The target is the UPF0225 protein from Oceanospirillaceae.

Target sequence: MIKAQPLSNIPKSSEPCPCGSNKAYSLCCAPYINGTKPATTAKALMKSRYTAYFIKDEHYLFNTWHPSSRPARLDLAKDQTQWQQLKILNTKRGKVTDKKGWVSFAAFYLDEQGNPGVLKEESMFVREAGCWLYHSGTFID

Starting nanobody, numbered sequentially along the chain: QVQLVETGGGLVQPGGSLRLSCTASGFISSSSPVTWYRQAPGKQRELVAVIRIAFGFINYTDSVRGRFTISRDNTKNMVYLQMNSLKPEDTAVYYCNVEGNGSWGQGTQVTVSS

All structures and effects on binding are computational estimates, untested by experiment.

## Trial 1: Position 30

What does S30->D do in the binder's CDR1? Predicted binding is sharply reduced, and no reliable complex emerges. The serine hydrogen-bonds to target D79 through both backbone and side chain. An aspartate would put two negative charges together, a likely source of repulsion.

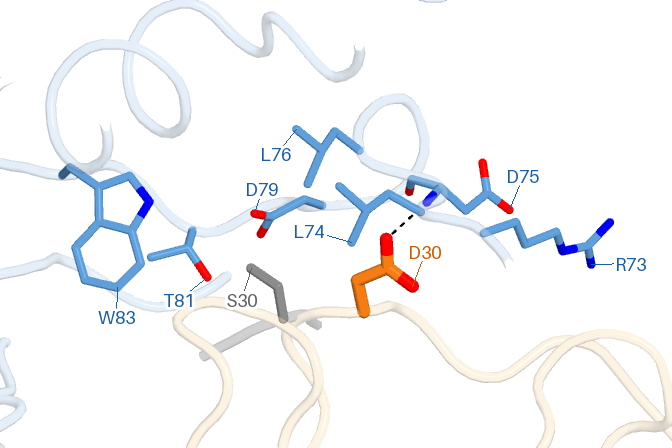
S30->D near target D79, with the old side chain gray, the new one orange and target residues blue. Here and below, any dashes link polar atoms that lie close in one sampled model; the description keeps to bonds found in a majority of the models.

## Trial 2: Position 31

Can the binder take S31->G? This is predicted to be strongly deleterious, leaving the pose uncertain. S31 hydrogen-bonds to target T81 and rests against W83 and Y109. Glycine has no side chain to cover that patch and may also loosen the loop.

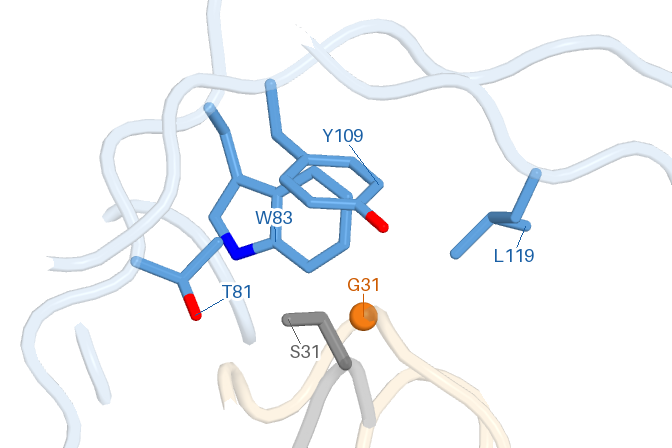
S31->G beside target T81, W83 and Y109.

## Trial 3: Positions 52 and 53

How does CDR2 respond to R52->I + I53->L? Predicted binding is greatly reduced, without a dependable pose. Binder R52 lies against target L119 and forms a salt bridge with E121, while binder I53 touches target L74 and makes a backbone hydrogen bond to target Y53. Losing the salt bridge is a plausible cost, though the mutations are not separated here.

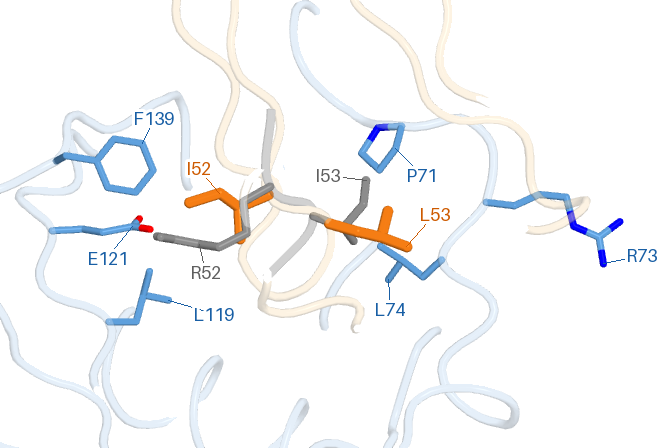
R52->I + I53->L among target L74, L119 and E121.

## Trial 4: Positions 30 and 53

What about S30->I + I53->L? Predicted binding is improved, and this becomes the current lead. I30 gives up serine's side-chain hydrogen bond to target D79, keeps the backbone one, and nestles against target Y53 and L76. Binder L53 loses its bond to target Y53 but touches P71 as well as L74. Elsewhere, binder F27 gains target D75 and binder S31 loses W83.

Added nonpolar contact probably helps, though neither mutation can claim the credit alone. Since L53 is tolerated here, R52->I looks the likelier problem in trial 3.

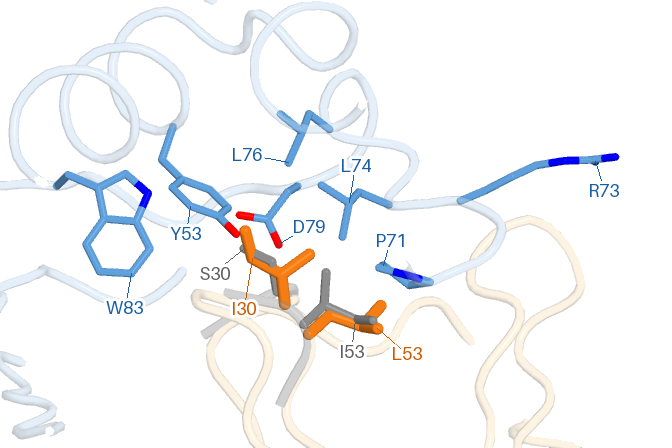
S30->I + I53->L with target Y53, P71, L74, L76 and D79.

## Trial 5: Positions 54 and 56

What happens with A54->F + G56->F? The pair is predicted to be highly deleterious, and the binder finds no convincing placement. In the current lead, A54 sits against target W83 and the G56 backbone hydrogen-bonds to target Y134. Either new ring could crowd this closely fitted turn.

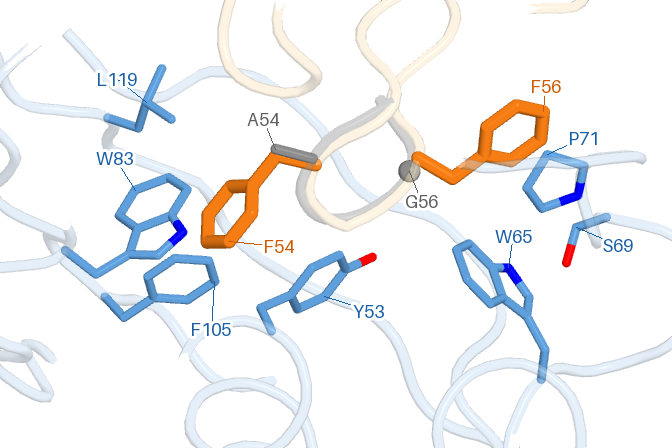
A54->F + G56->F near target W65, W83 and L119.

## Trial 6: Position 55

Does the hydroxyl added by F55->Y matter? Yes: predicted binding is severely reduced, with no trustworthy pose. Binder F55 occupies a pocket of target M46, Y50, Y53, W83, F105, A107 and L119, while its backbone bonds to Y53 and Y134. This largely nonpolar pocket may offer a hydroxyl neither room nor a suitable partner.

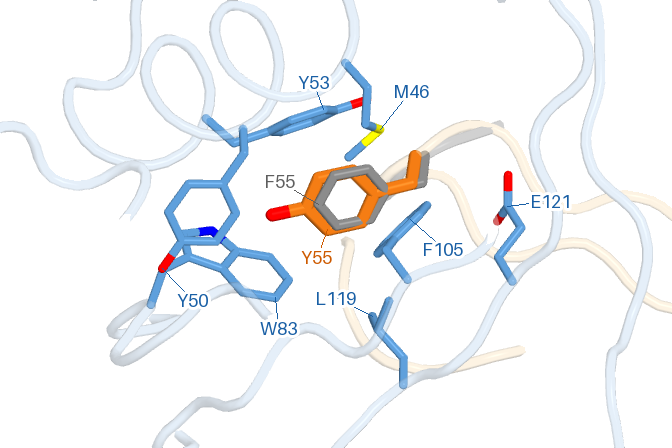
F55->Y among target M46, Y50, Y53, W83 and F105.

## Trial 7: Positions 30 and 54

How does I30->S + A54->L fare? Predicted binding is heavily reduced, and the complex cannot be placed with confidence. Serine would give up I30's contacts with target Y53 and L76. But the starting design binds in the model with that serine, so suspicion falls more on leucine crowding target W83.

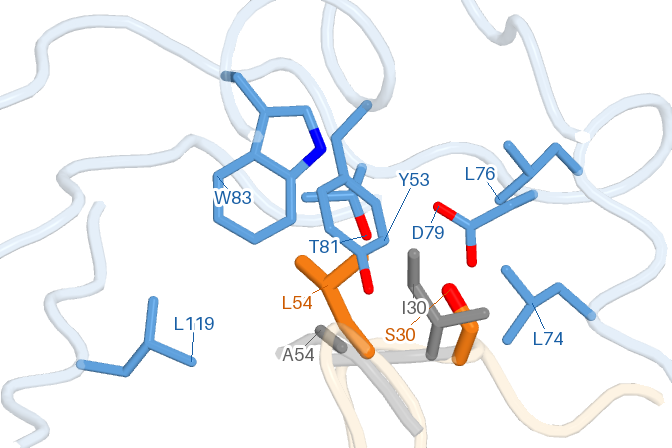
I30->S + A54->L near target L76 and W83, with the variant laid onto the earlier design's pose.

## Trial 8: Position 57

What does F57->Y change? It is predicted to be neutral, so the current lead stays. Both rings lie along target G137, T138 and F139, and the hydroxyl appears to add nothing there.

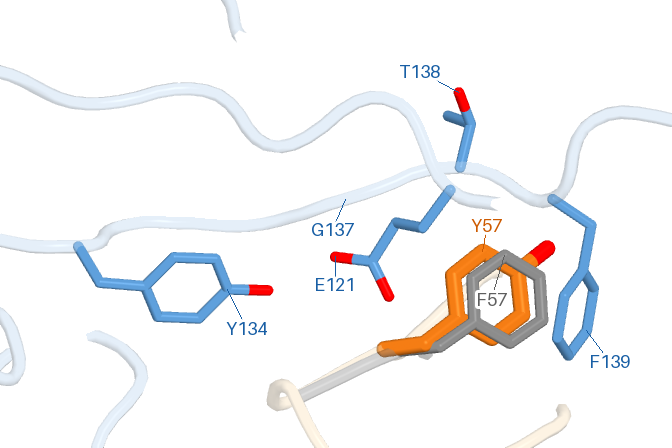
F57->Y alongside target G137, T138 and F139.

## Trial 9: Position 31

What comes of S31->I? It is predicted to be beneficial and is carried forward. The serine hydrogen-bonds to target T81 and touches Y109. Isoleucine trades that bond for packing across T81, W83 and Y109. Together with the glycine result, this suggests that covering the aromatic patch matters more than the hydrogen bond.

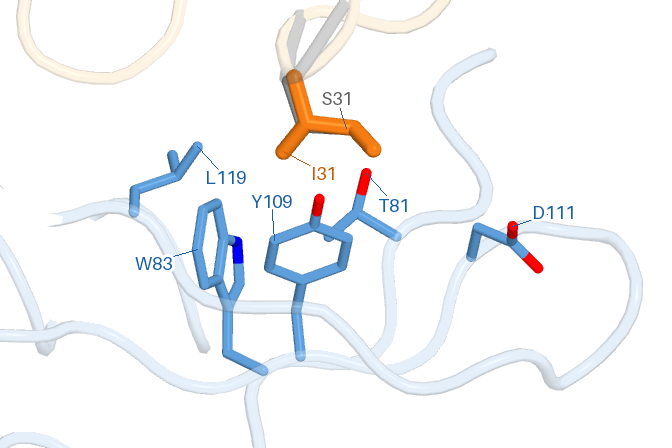
S31->I against target T81, W83 and Y109.

## Trial 10: Position 30

Does I30->N suit this site? Predicted binding is reduced, so I30 stays. Asparagine keeps the backbone bond to target D79 and adds hydrogen bonds to D79 and the L74 backbone. However, contact with target Y53 and L76 disappears, and binder F27 loses target D75. The extra polar bonds apparently do not repay the lost packing.

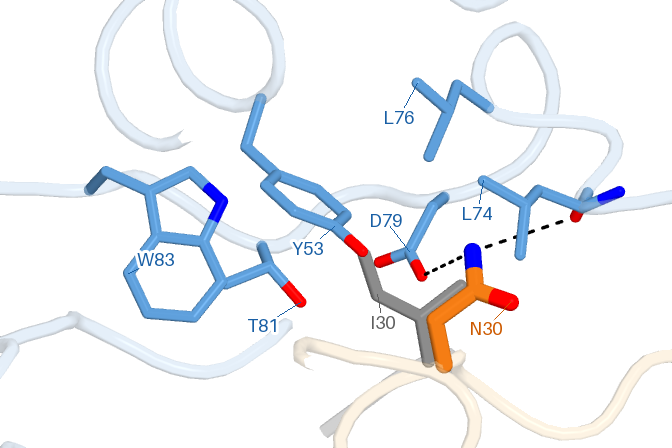
I30->N among target Y53, L74, L76 and D79.

## Trial 11: Positions 27 and 55

What follows from F27->L + F55->R? The combination is predicted to be deleterious, and the binder docks differently. R55 is out of the pocket, making only a backbone hydrogen bond to target E112. Binder F27 lies on target D75, K78 and D79, but L27 moves to the pocket's Y50, Y53, W83, F105 and L119. The pocket seems to prefer a nonpolar occupant to a charged one.

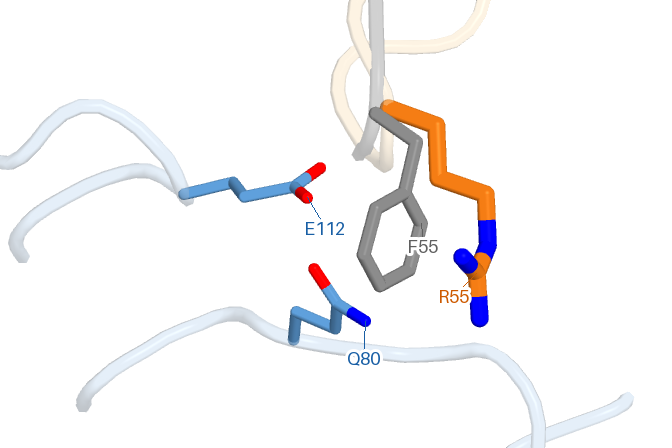
F55->R near target Q80 and E112, with the old binder laid onto the new pose.

## Trial 12: Positions 30 and 54

Does I30->S + A54->L behave differently now that the binder carries I31? No: predicted binding is again sharply reduced, with no credible pose. I31 does not rescue the pair, which presumably still sacrifices packing on target Y53 and L76 while adding bulk beside W83.

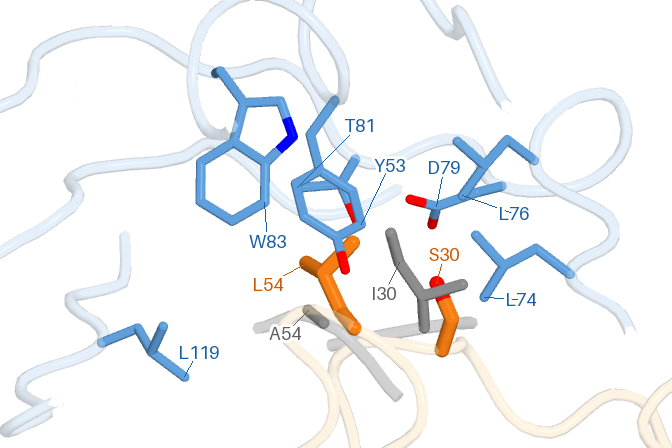
I30->S + A54->L beside target Y53, L76 and W83.

## Trial 13: Positions 27 and 54

How about F27->Y + A54->I? This is predicted to be strongly deleterious. I54 reaches target Y53 and L119 in addition to W83, but CDR1 loses ground. Y27 keeps only target K78, binder S29 loses its hydrogen bonds to D79 and T81, and I30 slips off target Y53. The larger residue at 54 may wedge CDR1 away, although Y27 could also be responsible.

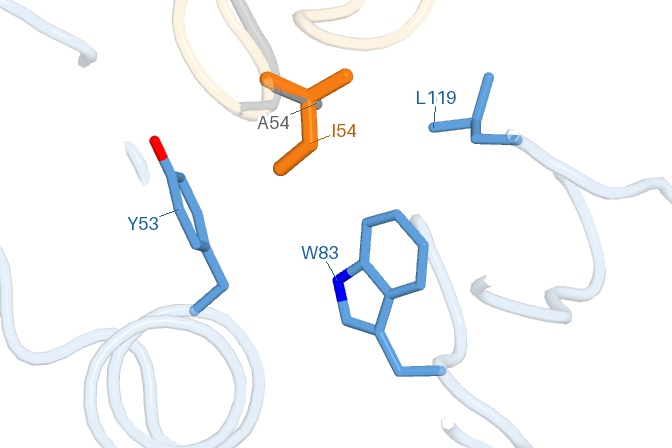
A54->I among target Y53, W83 and L119.

## Trial 14: Positions 32 and 57

What is the effect of S32->K + F57->G? Predicted binding is improved, giving a new current lead. Neither serine nor lysine at 32 makes lasting contact with the target. G57 gives up the ring's packing on target G137, T138 and F139 and forms a backbone hydrogen bond to E121. Meanwhile, binder P33, V50 and R52 all gain contact with F139. Removing the ring may let F139 settle against the nanobody, though a contribution from K32 cannot be excluded.

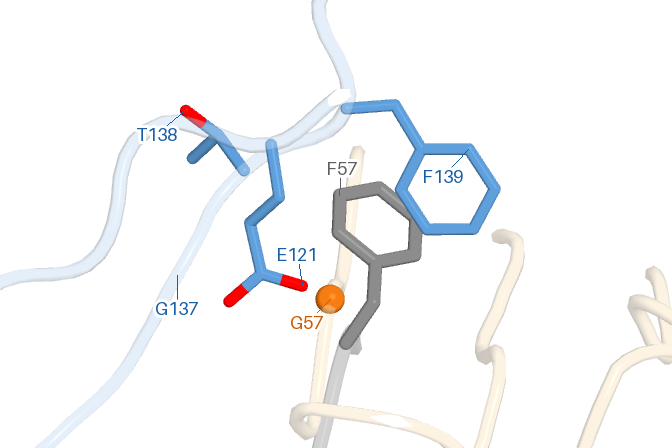
F57->G near target E121, G137, T138 and F139.

## Trial 15: Positions 52 and 56

Where does R52->I + G56->A leave the design? Predicted binding is reduced, and neither mutation is kept. I52 still touches target L119 and F139, but lacks arginine's hydrogen bond to the K120 backbone and its salt bridge, which in the current lead is with D141. A56 touches target W65 and Y134 but loses glycine's backbone bond to Y134. Binder D73 gains target A72, while binder P33 loses F139. The missing polar links probably outweigh the added packing.

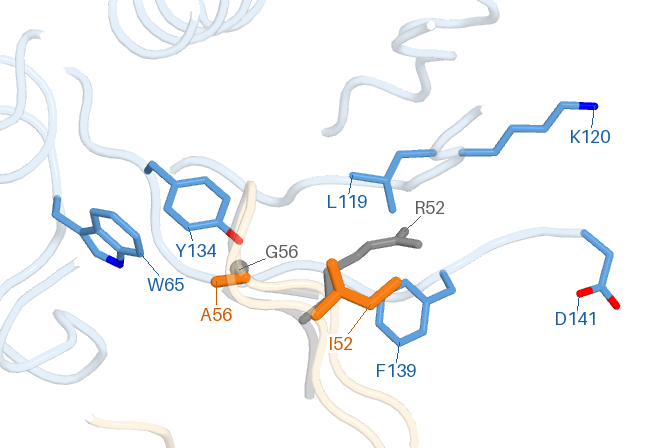
R52->I + G56->A with target W65, K120, Y134 and D141.

## What the target wants

The best design comes from trial 14 and carries S30->I + S31->I + S32->K + I53->L + F57->G. Its predicted binding is greatly improved over the start, with moderate confidence in the modeled interface.

Final sequence: QVQLVETGGGLVQPGGSLRLSCTASGFISIIKPVTWYRQAPGKQRELVAVIRLAFGGINYTDSVRGRFTISRDNTKNMVYLQMNSLKPEDTAVYYCNVEGNGSWGQGTQVTVSS

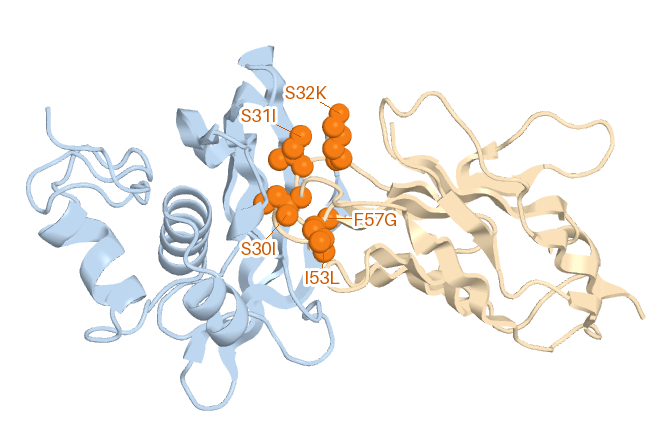
The final complex, with the target pale blue, the binder pale orange and side chains that differ from the start as orange spheres.

The predictions favor a phenylalanine at binder position 55, anchored in the pocket around target Y50, Y53, W83 and F105. In CDR1, they favor isoleucine at 30 against target Y53 and L76, and at 31 against T81, W83 and Y109. Binder F27 and S29 hold the neighboring edge around target D79.

In CDR2, the preferred designs keep arginine at 52 to pair with an acidic target residue, leucine at 53 against target P71 and L74, and small residues at 54 and 56. Glycine at 57 accompanies broader contact with target F139. These CDR2 preferences are less certain because they rest on paired mutations.

The models argue against a negative charge at binder position 30, removing the side chain at 31, a hydroxyl or charge at 55, and extra bulk on either side of that anchor.